Mutating a helical minibinder against a bacterial UPF0235 protein

The starting design was a 65-residue minibinder that laid its first and third helices against the strands and adjoining loops of its target, the bacterial UPF0235 protein SAMN02745218_01748.

Target sequence: MVFLREEKEAVVFKVRVQPRAARNELAGLHEDALKIRLTAPPVEGEANEALRVFLARLLGVPRSQVEIAAGQKGRSKLIRVKGIAAGRILSLLETTTGARNNG

Starting design: QSVSSLLFEFMLDIAEGRLPSEEDIRRRYDALMRKADTPEAREDIRNVYEEALEKLRKKQEEQQQ

Here is the predicted structure of the unmutated complex.
Amino acid sequence: MVFLREEKEAVVFKVRVQPRAARNELAGLHEDALKIRLTAPPVEGEANEALRVFLARLLGVPRSQVEIAAGQKGRSKLIRVKGIAAGRILSLLETTTGARNNG
Amino acid sequence: QSVSSLLFEFMLDIAEGRLPSEEDIRRRYDALMRKADTPEAREDIRNVYEEALEKLRKKQEEQQQ
Repeated sequence: MVFLREEKEAVVFKVRVQPRAARNELAGLHEDALKIRLTAPPVEGEANEALRVFLARLLGVPRSQVEIAAGQKGRSKLIRVKGIAAGRILSLLETTTGARNNG
Repeated sequence: QSVSSLLFEFMLDIAEGRLPSEEDIRRRYDALMRKADTPEAREDIRNVYEEALEKLRKKQEEQQQ
């Protein structure tokens, strides 16, 4: 299950990045983290910017509201998004990862 | 408490600057490495540990101003 923490006006969650993918996409969960595929190479700056852009679009928020709070290096990232609640993440997982009973 | 949950707590402390010392950072690293049971978990722990040390170093440099 995804691990989420609500803060005052933000939600904090974990992302697991798969770089050099065929397309940018939310691919469900990796353990307790959102699994996100990115076309960007695993270069710290490029992958991090691509992640922020993708999450901003996915969640419908400005990029300035998406922060990589920790995990600047590596595949595991702590993300803080202002202006949304934990339920937004949960709802997105249910609809984007689809019919979970498909498995 | 799972490795992923503990690593998340460590990452949150990094994000909020709750890094009191190199010794505390190492203690957390050691505790996580004892629990880690996959190469992927160990790699994640190493990356977070390095980031914690870098953030502490930058904080100490700022305080010297």

On helix 1, the binder's Phe8, Met11, Leu12, Ile14 and Ala15 covered a patch that included the target's Val12, Ala69, Ala70 and Leu78. Helix 3 was more polar, with Asp44 pairing with target Arg16 and Glu51 hydrogen-bonding to the backbone of target Gly71 and Gln72. All structures and binding effects here are model predictions, and experiments might show otherwise. Every mutation was in the binder and was made on the current lead, initially the starting design.

The first design, p.Met11Lys, ranked far lower than the start. Methionine had rested against the target's Ala70, Lys77 and Leu78, whereas the lysine version could not be placed on the target with confidence. Burying a charge in a largely nonpolar contact, close to a target lysine, was probably too costly.

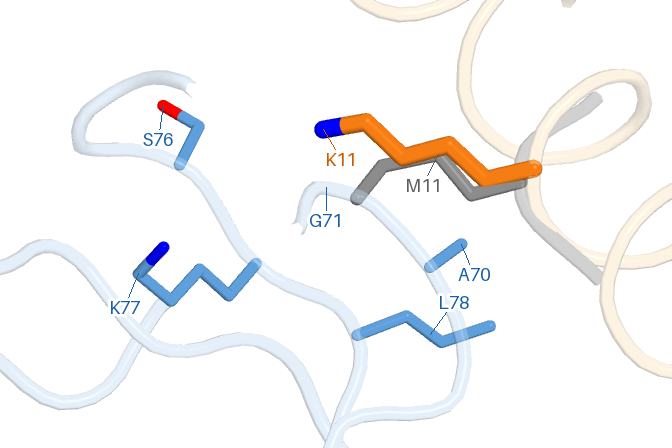
The p.Met11Lys site beside target Ala70, Lys77 and Leu78, with the old side chain gray, the new one orange and target residues blue. Here and below, any dashes link polar atoms that lie close in one sampled model; the description keeps to bonds found in a majority of the models.

With p.Leu7Pro, binding was predicted to be weaker. Neither residue held a steady contact with the target, but the pose shifted: binder Phe8 moved from target Phe3 toward Ala70, Ser76 and Lys77, and binder Glu9 lost its salt bridge to target Arg5. Proline lacks the backbone hydrogen that a helix needs, so it may have distorted helix 1.

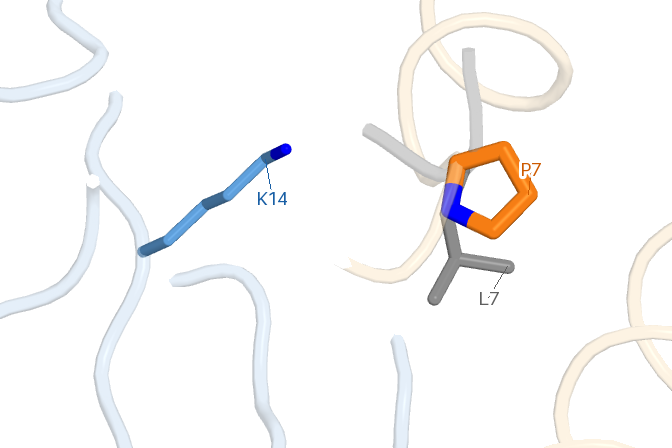
The p.Leu7Pro site with target Lys14.

Next came p.Ser4Asp, which left the ranking about the same. Serine had only grazed the target's Lys14, Glu31 and Asp32, and aspartate put a negative charge near Glu31. Elsewhere, binder Glu16 replaced Glu9 as the partner of target Arg5, one of several shifts that apparently evened out.

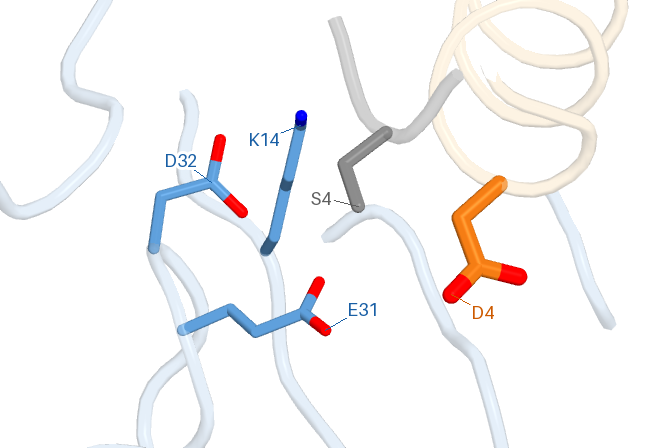
The p.Ser4Asp site with target Lys14, Glu31 and Asp32.

On helix 3, p.Glu43Ile made little predicted difference. The glutamate's salt bridge to target Arg75 disappeared, and isoleucine found no lasting partner. Water competes well for exposed ion pairs, which may be why this one was dispensable.

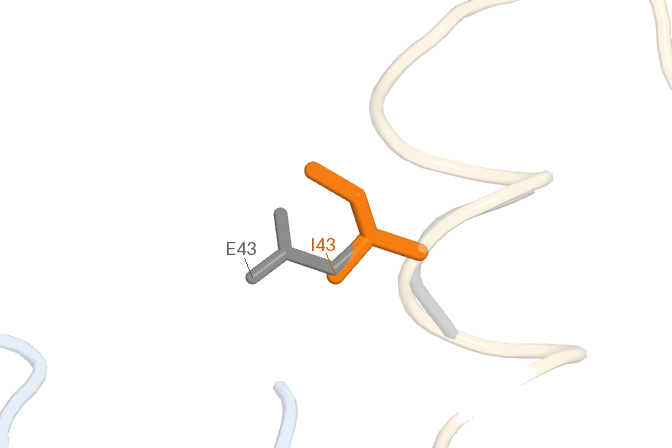
The p.Glu43Ile site, with the old binder laid onto the new pose and no target residue near enough to draw.

A design combining p.Ala15Gln, p.Glu40Pro and p.Glu51Arg was far inferior by the score. No reliable pose emerged. Ala15 had sat against target Ala69, Glu40 had skimmed Arg16 and Arg75, and Glu51 had bonded to the target backbone at Gly71 and Gln72. Crowding, a helix-disrupting proline and the charge reversal were all plausible causes, and none could be singled out.

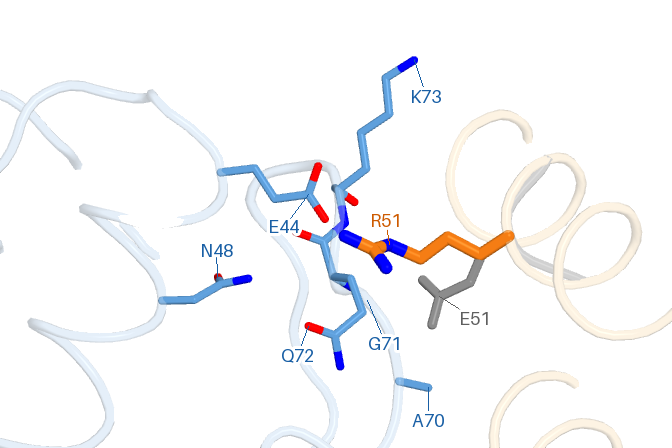
The p.Glu51Arg site, with the variant laid onto the earlier pose, near target Glu44, Asn48 and Ala70 through Lys73.

The mutation p.Ile14Val brought a large predicted gain and gave a new lead. Isoleucine had pressed against target Ala70, while valine, one carbon smaller, only brushed it. Less contact does not by itself explain a gain, but the smaller side chain may have let the helix settle more comfortably against the strand.

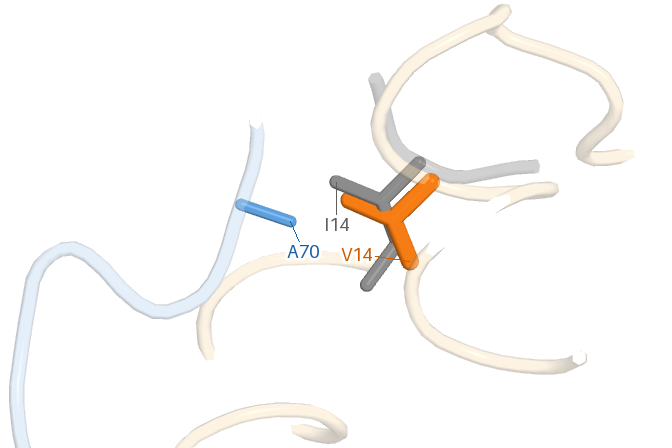
The p.Ile14Val site with target Ala70.

On this Val14 background, p.Ser5Ala ranked about level with the current lead. A faint contact with target Asp32 gave way to a nonpolar one with Phe3. Alanine suits both a helix and an aromatic neighbor, but one methyl group seemingly added too little to matter.

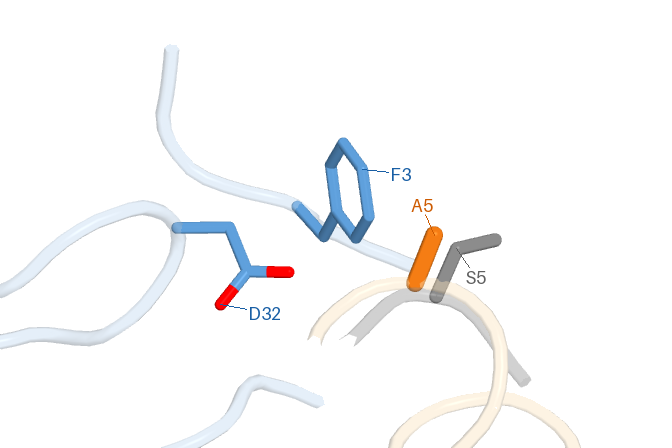
The p.Ser5Ala site with target Phe3 and Asp32.

Shortening an acidic side chain with p.Glu9Asp was predicted to impair binding. In the current lead Glu9 had no steady target contact, and aspartate had none either, so the contacts did not explain the result. Aspartate's weaker preference for helices was one possibility.

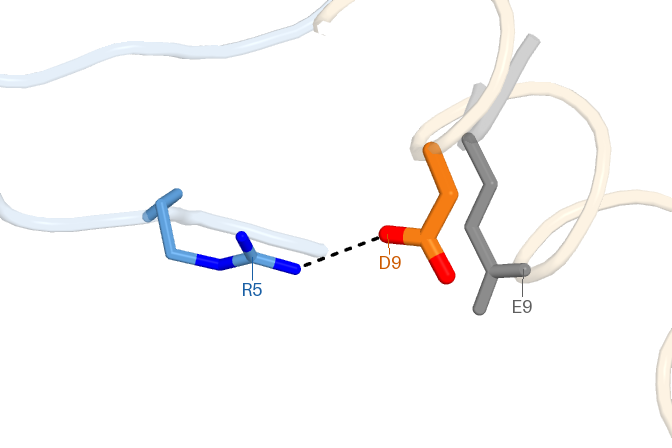
The p.Glu9Asp site with target Arg5.

For p.Asn47Asp, the prediction was essentially unchanged. Asparagine had leaned on target Lys73, and the similarly sized aspartate lay against Gly74 instead. The added negative charge formed no salt bridge with the lysine, which may be why it earned nothing.

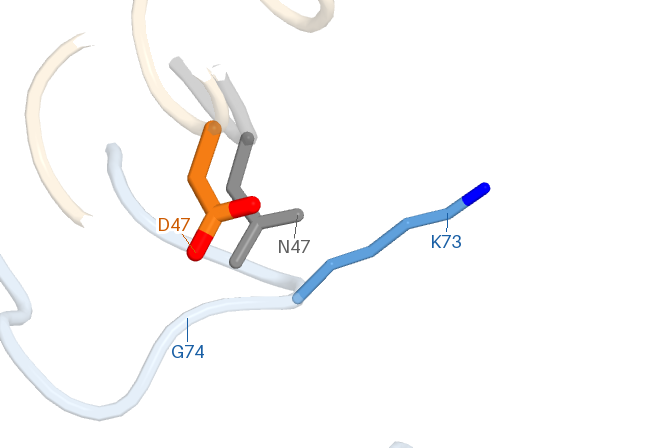
The p.Asn47Asp site with target Lys73 and Gly74.

Together, p.Ser4Asn, p.Val14Ile and p.Lys35Leu produced a predicted loss. In the current lead, Ser4 hydrogen-bonded to target Lys14 and Asp32, whereas asparagine bonded to Glu31. Isoleucine restored the closer contact with target Ala70, position 35 on helix 2 stayed out of the interface, and binder Phe8 lost touch with target Phe13. Undoing the valine was the natural suspect given its earlier effect, though the other mutations could have contributed.

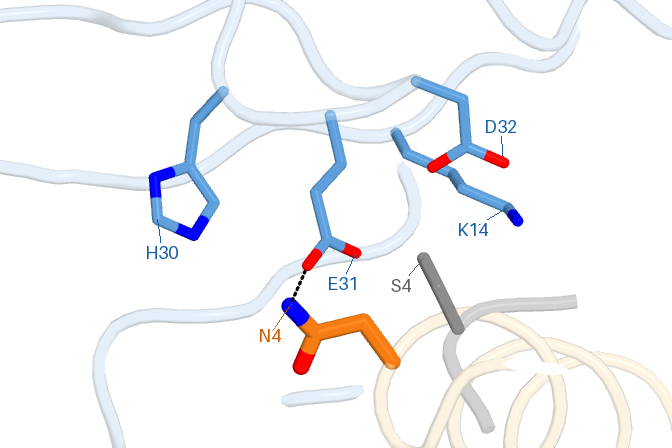
The p.Ser4Asn site with target Lys14, His30, Glu31 and Asp32.

The design carrying p.Asp44Thr ranked neither clearly higher nor lower. Aspartate's salt bridge to target Arg16 and hydrogen bond to Ser76 were replaced by simple contact between threonine and Ser76, while binder Phe8 picked up target Arg5. Those polar bonds appeared to be replaceable, perhaps because binder Glu40 also paired with Arg16 in the current lead.

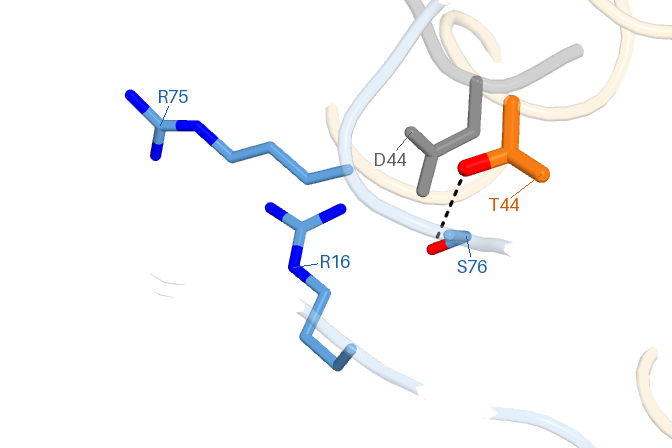
The p.Asp44Thr site with target Arg16, Arg75 and Ser76.

The combination of p.Ser5Lys, p.Leu12Ala and p.Asp44Glu was predicted to bind much more weakly. Lys5 found no steady partner, and Glu44 kept the bridge to target Arg16 but not the bond to Ser76. Alanine barely reached target Leu78, which Leu12 had covered, and binder Phe8 lost target Phe13. Since positions 5 and 44 had tolerated other changes, thinner hydrophobic packing at 12 was the likeliest cause, although it was not tested alone.

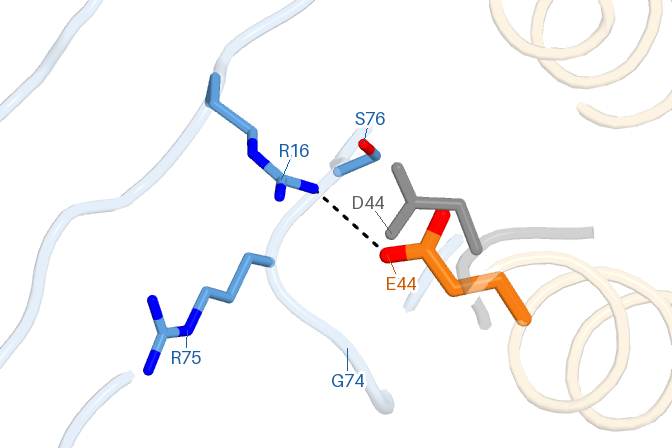
The p.Asp44Glu site with target Arg16, Gly74, Arg75 and Ser76.

Introducing p.Glu40Leu had a roughly neutral predicted effect. The salt bridge to target Arg16 became a glancing contact, and binder Phe8 again gained target Arg5. This mirrored the threonine result at position 44, suggesting that either acid could be spared while the other remained.

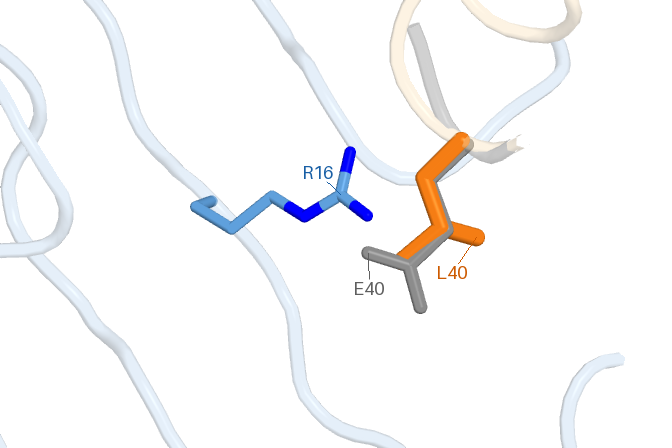
The p.Glu40Leu site with target Arg16.

With p.Val14Leu, the design was inferior by the score. Leucine made fuller contact with target Ala70 than valine had, but binder Phe8 lost target Phe13 and binder Arg18 came near the like-charged target Arg5. Both leucine and isoleucine had now trailed valine, consistent with extra bulk here nudging helix 1 out of its preferred seat.

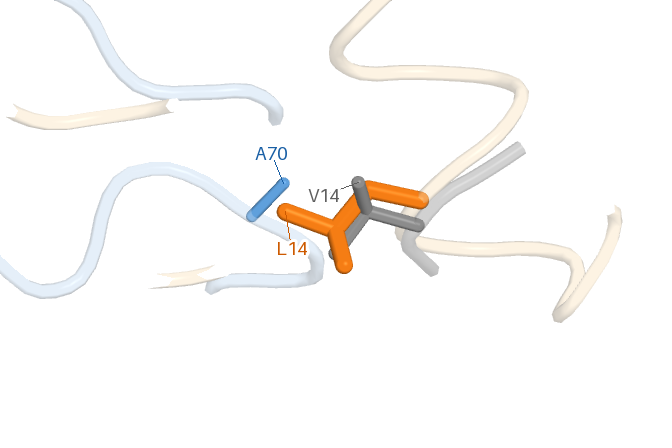
The p.Val14Leu site with target Ala70.

A large predicted loss followed from p.Ala15Lys, p.Lys35Gln and p.Asn47Phe. Lys15 kept alanine's contact with target Ala69, reached Leu78 and formed a salt bridge with Glu7, but it also approached Arg80, which lost its bridge to binder Glu16. Gln35 made no steady contact, Phe47 lay against target Lys73 and Gly74, and binder Phe8 lost target Phe13. Both designs that enlarged Ala15 had fared badly, hinting at limited room, but each carried other mutations.

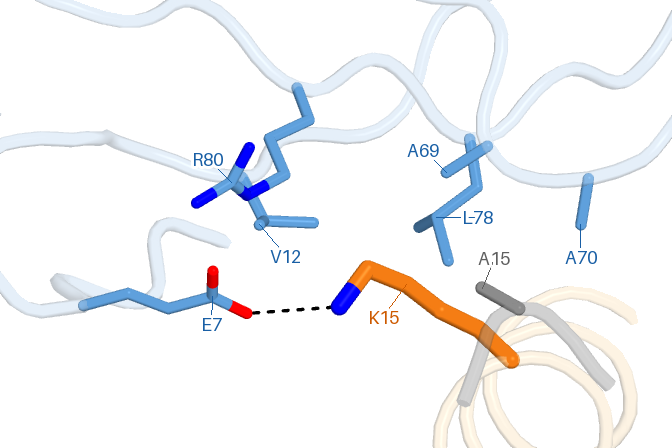
The p.Ala15Lys site with target Glu7, Val12, Ala69, Ala70, Leu78 and Arg80.

The substitution p.Lys55Arg was predicted to improve binding, and it joined Val14 in the current lead. Lysine had lacked a steady partner, whereas arginine hydrogen-bonded to the backbone of target Ala69, and binder Phe8 gained contact with target Val12. Arginine's longer reach and broad array of hydrogen-bond donors probably suited an available backbone carbonyl.

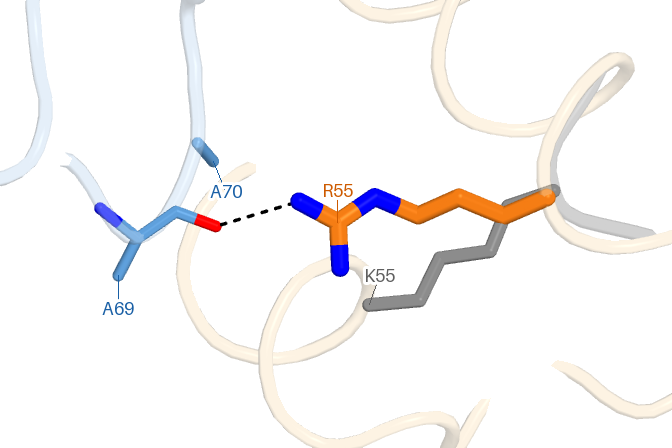
The p.Lys55Arg site with target Ala69 and Ala70.

Adding p.Ser4Asn, p.Glu16Asn and p.Ala41Lys gave a design that ranked higher, and all three were carried forward. Asn4 gave up serine's bonds to target Lys14 and Asp32, bonding to Glu31 and resting against Asp32. Glu16 had paired with target Arg80 while sitting near the like-charged Glu7; neutral asparagine hydrogen-bonded to both. Lys41 formed a salt bridge with target Glu31, where alanine had made no steady contact. Binder Leu12 also took over from Phe8 at target Val12. Better charge matching was a reasonable explanation, but the credit belonged to the set, and Asn4 had also appeared in a lower-ranked design.

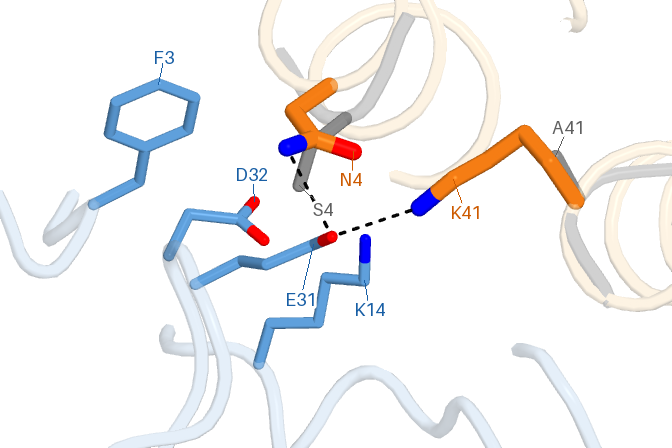
The p.Ser4Asn and p.Ala41Lys sites with target Phe3, Lys14, Glu31 and Asp32.

The p.Phe8Met design was predicted to bind more weakly than the current lead. Methionine retained phenylalanine's contacts with target Phe3, Phe13, Lys14 and Leu78 but lost Arg5. Binder Met11 also lost target Lys14, and binder Asn16 its bond to target Glu7. A flexible chain probably filled this broad site less well than a flat, rigid ring.

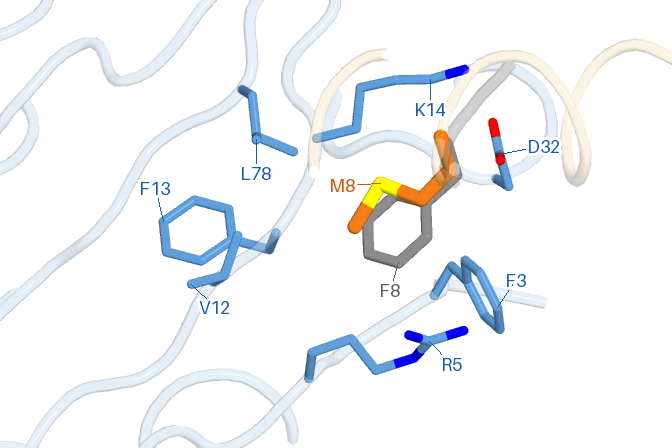
The p.Phe8Met site with target Phe3, Arg5, Val12, Phe13, Lys14, Asp32 and Leu78.

The best design overall therefore carried p.Ser4Asn, p.Ile14Val, p.Glu16Asn, p.Ala41Lys and p.Lys55Arg. It ranked far higher than the start, and its interface was predicted with confidence.

Final design: QSVNSLLFEFMLDVANGRLPSEEDIRRRYDALMRKADTPEKREDIRNVYEEALERLRKKQEEQQQ

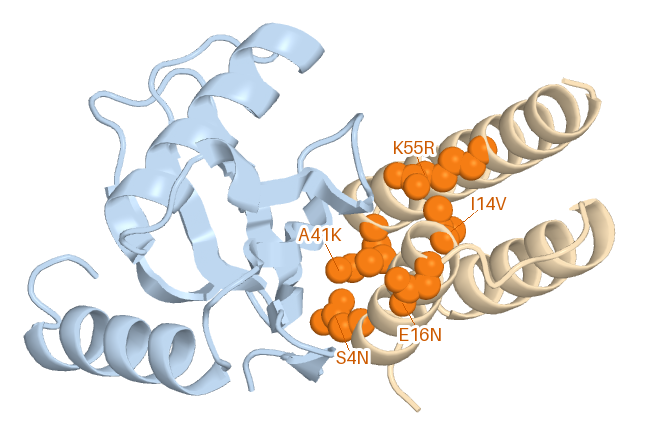
The final complex, with the target pale blue, the binder pale orange and the side chains that differ from the start as orange spheres.

For this target, the predictions favor a hydrophobic face on helix 1 centered on target Leu78, with an aromatic ring at binder position 8, an uncharged methionine at 11 and probably a full-sized leucine at 12. Opposite target Ala69 and Ala70 they favor restraint: valine at binder position 14 and, less certainly, alanine at 15.

Around that core, they favor arginine at binder position 55 to reach the target backbone and, as a group, asparagine at 4 and lysine at 41 facing target Glu31, with asparagine at 16 between target Glu7 and Arg80. Binder Glu51 kept its backbone hydrogen bonds from start to finish but was never tested alone, while positions 40, 43, 44 and 47 each tolerated a single change. The predictions argue against lysine at 11, extra bulk at 14, aspartate at 9 and proline within helix 1.